# Fitting a helical minibinder to a Longimicrobium protein

The chemical problem at this site is how to cover a greasy patch that has charges and exposed backbone around its rim. A binder must bury nonpolar surface while leaving the polar groups with partners or with water. Our target is a putative nucleic acid-binding protein from Longimicrobium, possibly a single domain of it.

Here is the target: MRQRYVIDTNVLIRHPADAVPGHVLLSAVVVQEITAGAADDAEARRWGVTLREYESLNQLLTPDSDDWYETGKILNALLRGKRSWRAGHTAAISREEQQRLLRDVLIARSARRVNAVVVTYNAGDFGKIRRFCDVRIIAPAELF

And here is our starting binder, 64 residues long: MSEEEQVASQKSQDAALKELFQLFWQQFFLERKGPTSSKDKKRLAELQEKIKATRAKLAEMRKQ

This is the structural model for those sequences.
Amino acid sequence: MRQRYVIDTNVLIRHPADAVPGHVLLSAVVVQEITAGAADDAEARRWGVTLREYESLNQLLTPDSDDWYETGKILNALLRGKRSWRAGHTAAISREEQQRLLRDVLIARSARRVNAVVVTYNAGDFGKIRRFCDVRIIAPAELF
Amino acid sequence: MSEEEQVASQKSQDAALKELFQLFWQQFFLERKGPTSSKDKKRLAELQEKIKATRAKLAEMRKQ
Repeated sequence: MRQRYVIDTNVLIRHPADAVPGHVLLSAVVVQEITAGAADDAEARRWGVTLREYESLNQLLTPDSDDWYETGKILNALLRGKRSWRAGHTAAISREEQQRLLRDVLIARSARRVNAVVVTYNAGDFGKIRRFCDVRIIAPAELF
Repeated sequence: MSEEEQVASQKSQDAALKELFQLFWQQFFLERKGPTSSKDKKRLAELQEKIKATRAKLAEMRKQ
């Protein structure tokens, strides 16, 4: 059986579109990230068409209820650990970092559920998540 | 449909989907770069036509 991959947003935007040597699943979270940052309505619509195509072919990874619930538990563990460390100094994770962490955990969780490998430039961000979700991570240079 | 036919059909669908993803990603990357030259615009038009053809193949396969 061919290995399954999920390619995160930064890879899709930044890496030249080289041939993938395996099966790619599309993450609904990645589509959300791209459409939120879309340059215009036409770009967002093209991604909407592609999302529906992948869904109809059972190739779209959408976080299920267990993924959302477990993501909340993982976020609680990650954020509470930082809060406990900073209790005497009132340090907080930025809103942007919290949102990025949310998306990364959802991607990791749904990829792990189907044994897909996450392709990303951000091994460090996913490294924090791997203590709670044993997802496989590779850099684009390992795939292409 | 026999199991041999089902496996062959699935391999065809997988190949067409792989092609669709590759073409769509190429289109996305080119559009994000900004297709300003006539060469870029011609390439974008070619990608759009290939995507349309690949979608038609997938749609035909799914009617089985």

Every structure and binding effect we discuss is a model's prediction, and none is an experimental finding. The binder's first helix makes most of the contact, and each variant is built on the running best.

## L to F at position 17

We begin with L to F at position 17, where the binder's leucine packs against target Y54 and Q59. What this mutation does to predicted binding is weaken it severely. No reliable pose emerges, perhaps because the rigid ring does not fit leucine's space.

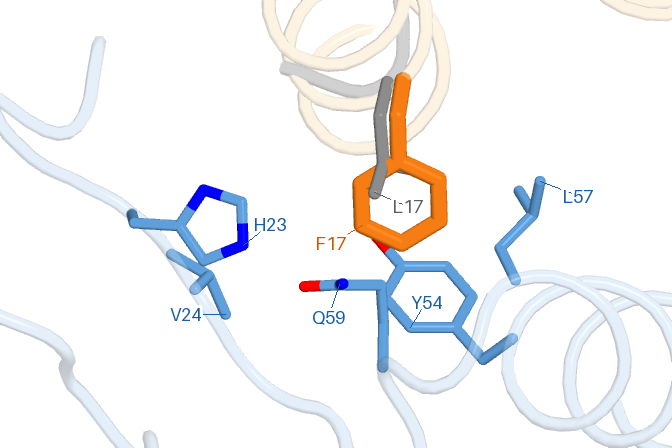
L to F at position 17, overlaid on the earlier pose near target Y54 and Q59, with the old side chain gray, the new one orange and target residues blue. Each close-up shows one of several predicted models, with close polar atoms joined by dashes; a bond that most other predictions lack is treated as absent in the text.

## W to T at position 25

Now take W to T at position 25. The tryptophan touches target I7, V11, L12, H15, A17 and F144, and hydrogen-bonds to L12's backbone. The predicted change in binding is a large decrease. The model cannot place this variant with confidence; threonine is probably far too small to fill the pocket.

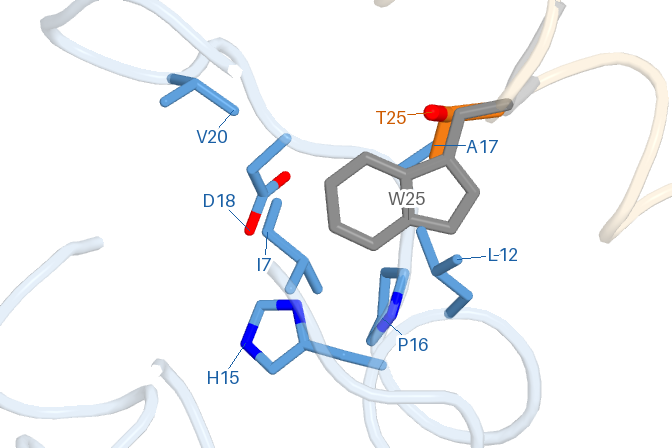
W to T at position 25, overlaid on the earlier pose near target I7, L12, H15 and A17.

## E to D at position 31

E to D at position 31 shortens a side chain that forms a salt bridge with target R46. In silico, affinity falls far below the running best. The bridge survives, but the aspartate sits against target E43, and binder F24 loses target R46 and W47. Repulsion between the acids may be disturbing the fit.

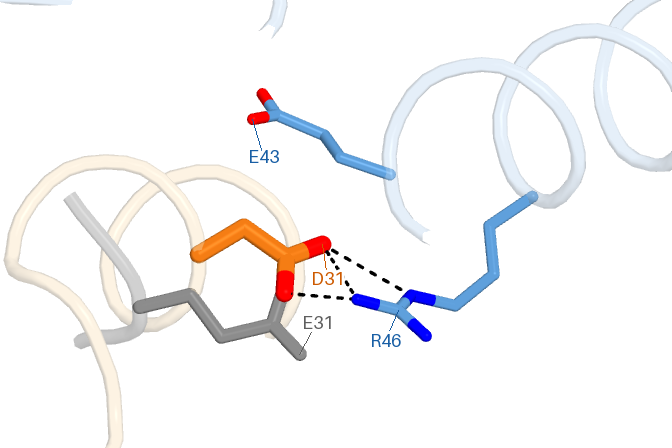
E to D at position 31, with target E43 and R46.

## D to E at position 14

D to E at position 14 lengthens an acid that only grazes target H23. This strengthens predicted binding, and the variant becomes the running best. The glutamate brushes target R2, H23 and Q59, while binder Q13 gains target L57 and binder L17 gains target E53. The benefit may come from reseating this stretch of helix.

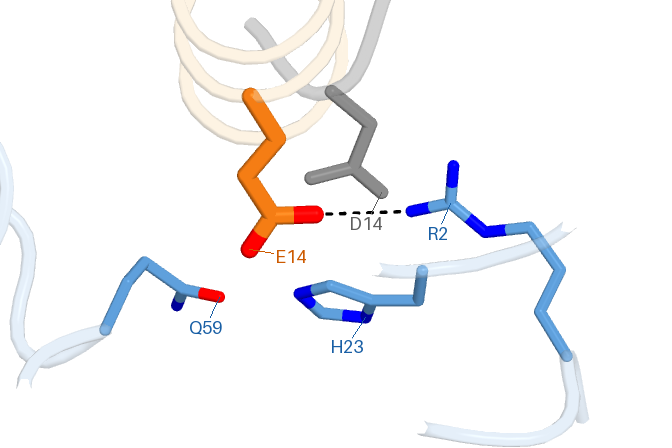
D to E at position 14, with target R2, H23 and Q59.

## L to F at position 17, E to W at position 31

Here L to F at position 17 joins E to W at position 31. The leucine now touches target E53, Y54, L57 and Q59; the glutamate pairs with target R46. The computed effect on binding is a steep drop, with no trustworthy pose. The phenylalanine does comparable harm alone, so we cannot judge the tryptophan.

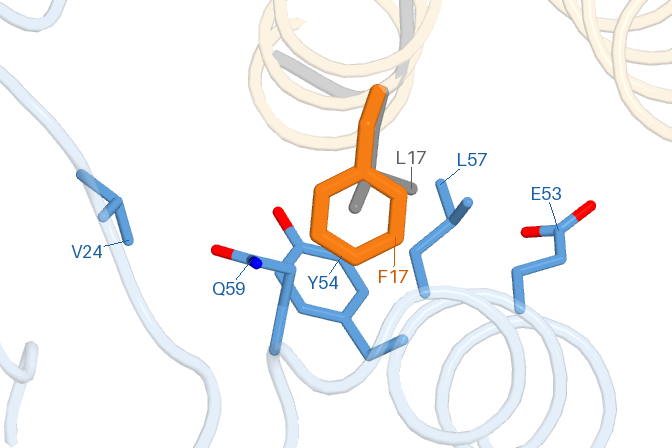
L to F at position 17, overlaid on the earlier pose near target E53, Y54, L57 and Q59.

## F to L at position 24

F to L at position 24 replaces a ring lying against target R46, W47 and T50. The variant's modelled affinity declines relative to the running best. Leucine only skims target T50 and Y54, suggesting that this surface needs the reach of a broad ring.

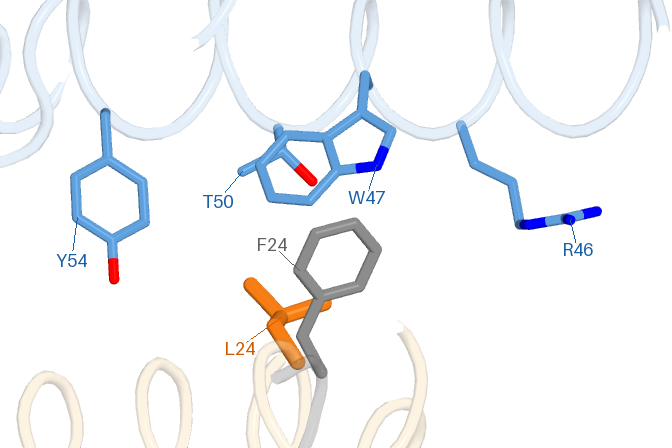
F to L at position 24, with target R46, W47, T50 and Y54.

## E to D at position 14, F to M at position 29

Next, E to D at position 14 accompanies F to M at position 29. The glutamate lightly touches target R2, H23 and Q59; the ring rests on target R14, H15 and P16. Together they weaken predicted binding sharply. Aspartate gains a salt bridge to target R2 and methionine meets target I13, but binder L17 loses target E53 and Y54. Undoing the earlier gain may contribute, though neither mutation is isolated here.

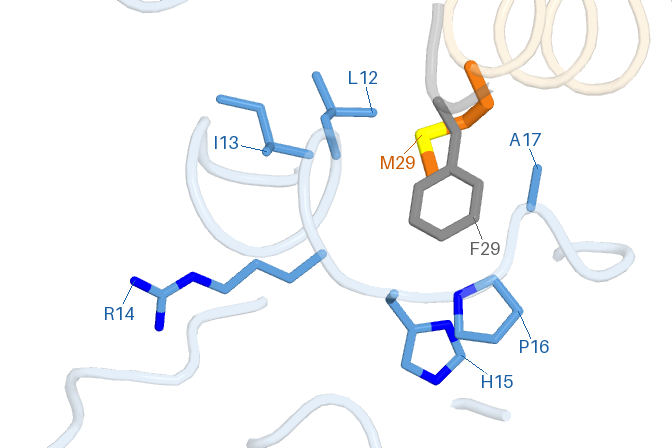
F to M at position 29, with target I13, R14, H15 and P16.

## L to M at position 17, F to S at position 24

L to M at position 17 comes with F to S at position 24. The leucine contacts target E53, Y54, L57 and Q59, and the ring covers target R46, W47 and T50. The predicted change is a large loss of binding, and the pose is uncertain. Stripping away the ring is a plausible cause, but methionine may share the blame.

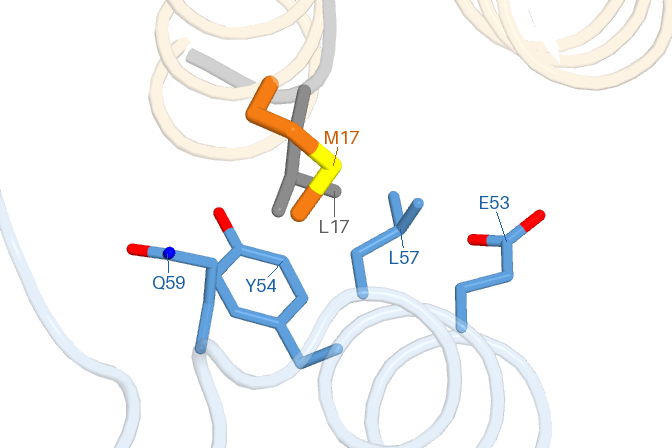
L to M at position 17, with target E53, Y54, L57 and Q59.

## F to Y at position 28

F to Y at position 28 adds a hydroxyl to a ring nestled among target L12, I13, I34, E43 and W47. In silico, affinity ends up far below the running best. Tyrosine keeps these contacts except E43. The mostly nonpolar pocket probably offers the hydroxyl too little room or no good partner.

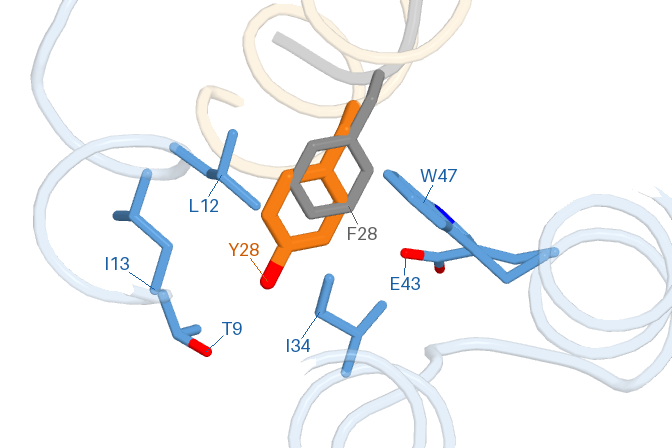
F to Y at position 28, with target L12, I13, I34, E43 and W47.

## K to Q at position 18

Consider K to Q at position 18, where lysine hydrogen-bonds to the backbone of target V20 and G22. What this does to predicted binding is strengthen it, giving us a new running best. Glutamine packs against target H23 and V24 and hydrogen-bonds to V24's backbone. A neutral amide, able to donate and accept hydrogen bonds, seems well suited to this strand.

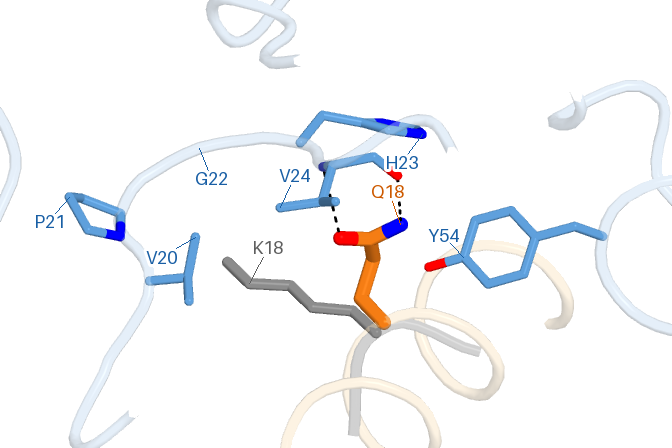
K to Q at position 18, with target V20, G22, H23 and V24.

## L to Q at position 17

L to Q at position 17 makes a polar residue of the leucine touching target E53, Y54, L57 and Q59. The expected effect on binding is a large decrease. Glutamine retains only Y54 and L57, and binder E14 loses a hydrogen bond to target Q59. Alongside the phenylalanine result, this suggests that both shape and nonpolar character matter here.

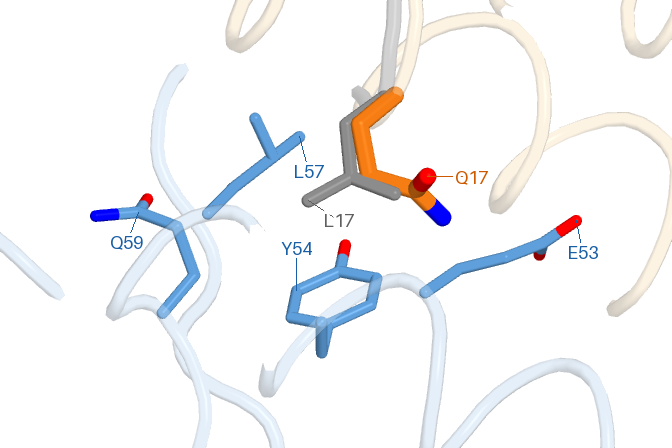
L to Q at position 17, with target E53, Y54, L57 and Q59.

## Q to A at position 13

Q to A at position 13 trims a side chain resting on target L57. Computed affinity is on par with the running best, which we keep. Alanine still touches L57, so the amide appears dispensable.

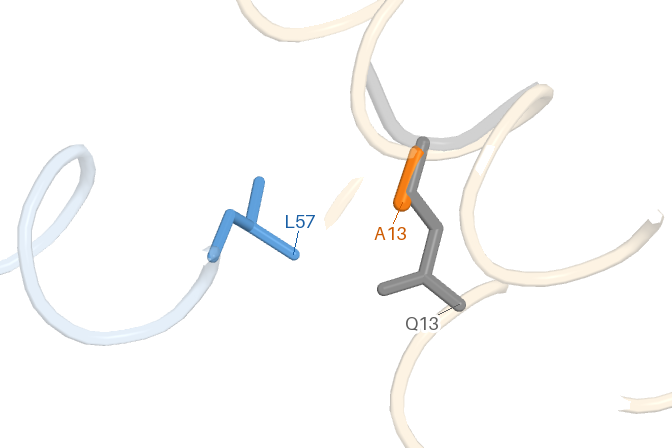
Q to A at position 13, with target L57.

## F to A at position 29, R to Q at position 62

Now we pair F to A at position 29 with R to Q at position 62. The ring lies on target R14, H15 and P16; the arginine by now only grazes target S56 and L57. The pair strengthens predicted binding and becomes the running best. Alanine just brushes target A17, and glutamine keeps the arginine's faint contacts. Elsewhere, binder L58 gains target L57, while binder F21 gains target I7 but loses L26, W47 and T50. These shifts do not clearly explain the improvement, and neither mutation can claim it alone.

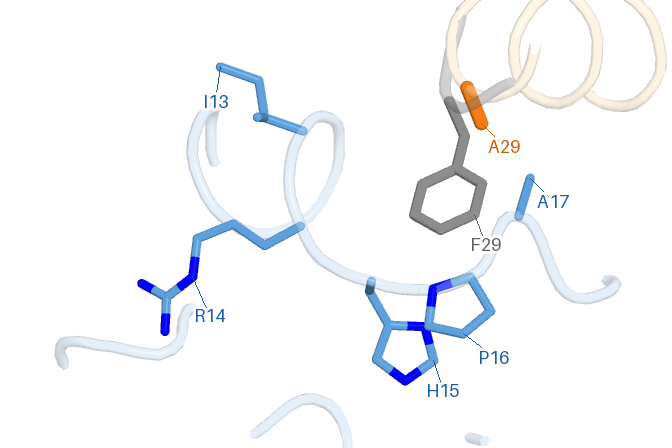
F to A at position 29, with target R14, H15, P16 and A17.

## F to M at position 21

F to M at position 21 replaces a ring set among target I7, L12, V24 and Y54. The predicted change in binding is a steep decline. No dependable pose is found; a flexible chain probably cannot fill this hollow as the ring does.

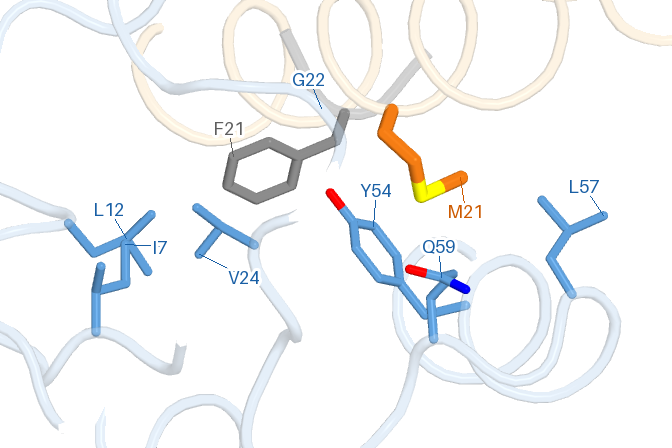
F to M at position 21, with target I7, L12, V24 and Y54.

## F to M at position 21, K to E at position 50

F to M at position 21, at that same hollow, now comes with K to E at position 50, a second-helix lysine with no lasting target contact. In silico, affinity drops far below the running best. Methionine touches only target Y54, and the glutamate finds no steady partner. Losing the ring is likely explanation enough.

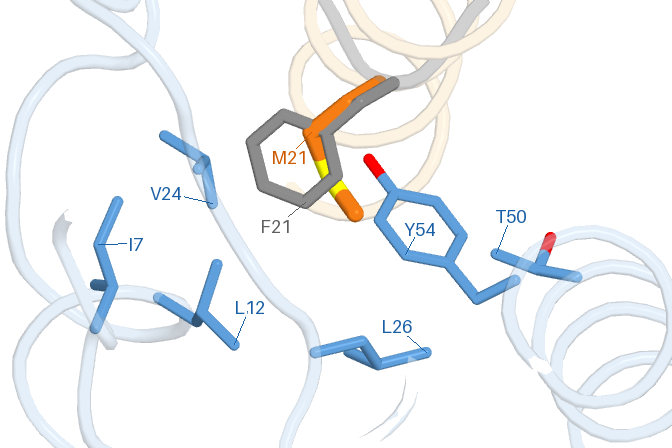
F to M at position 21, with target I7, L12, V24, T50 and Y54.

## K to E at position 11

K to E at position 11 reverses the charge of a residue with no stable hold on the target. This leaves predicted binding about as it is, and the running best stands. Glutamate makes no steady contact either, so charge here seems to matter little.

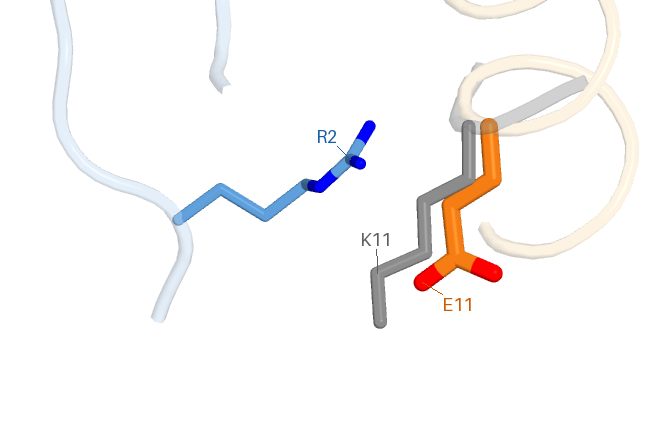
K to E at position 11, with target R2.

## What this target wants

The best design carries D to E at position 14, K to Q at position 18, F to A at position 29 and R to Q at position 62. Its predicted binding is far better than the starting design's, and its modelled interface is a confident one.

Here is its sequence: MSEEEQVASQKSQEAALQELFQLFWQQFALERKGPTSSKDKKRLAELQEKIKATRAKLAEMQKQ

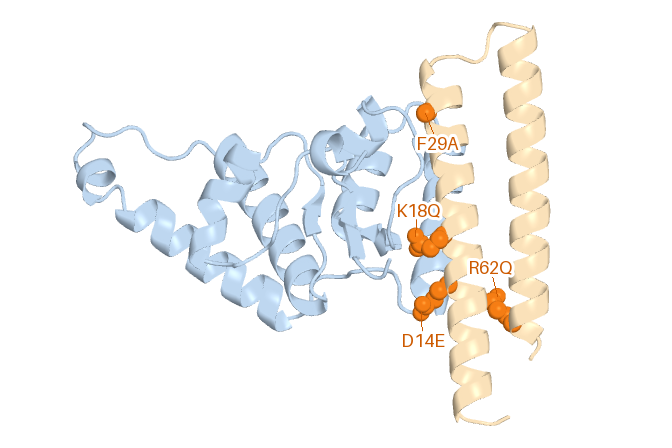
The final complex, with the target pale blue, the binder pale orange and the side chains that differ from the start as orange spheres.

The predictions favor a nonpolar stripe along the binder's first helix: leucine at 17 against target Y54 and L57, phenylalanine at 21 against I7, L12 and V24, phenylalanine at 24 on W47, tryptophan at 25 beside L12 and F144, and phenylalanine at 28 against I13 and I34.

Around that stripe, they favor glutamate at 14 by target Q59, glutamine at 18 on the backbone of target V24, and glutamate over aspartate at 31 by target R46. Binder R32 and R55 form salt bridges with target E43 and E53, though no variant tests them. Positions 11 and 13 tolerate the changes tried, and 29 needs no ring, at least alongside glutamine at 62.

What the predictions discourage is shrinking the core aromatics, putting a ring or an amide at 17, or adding a hydroxyl at 28.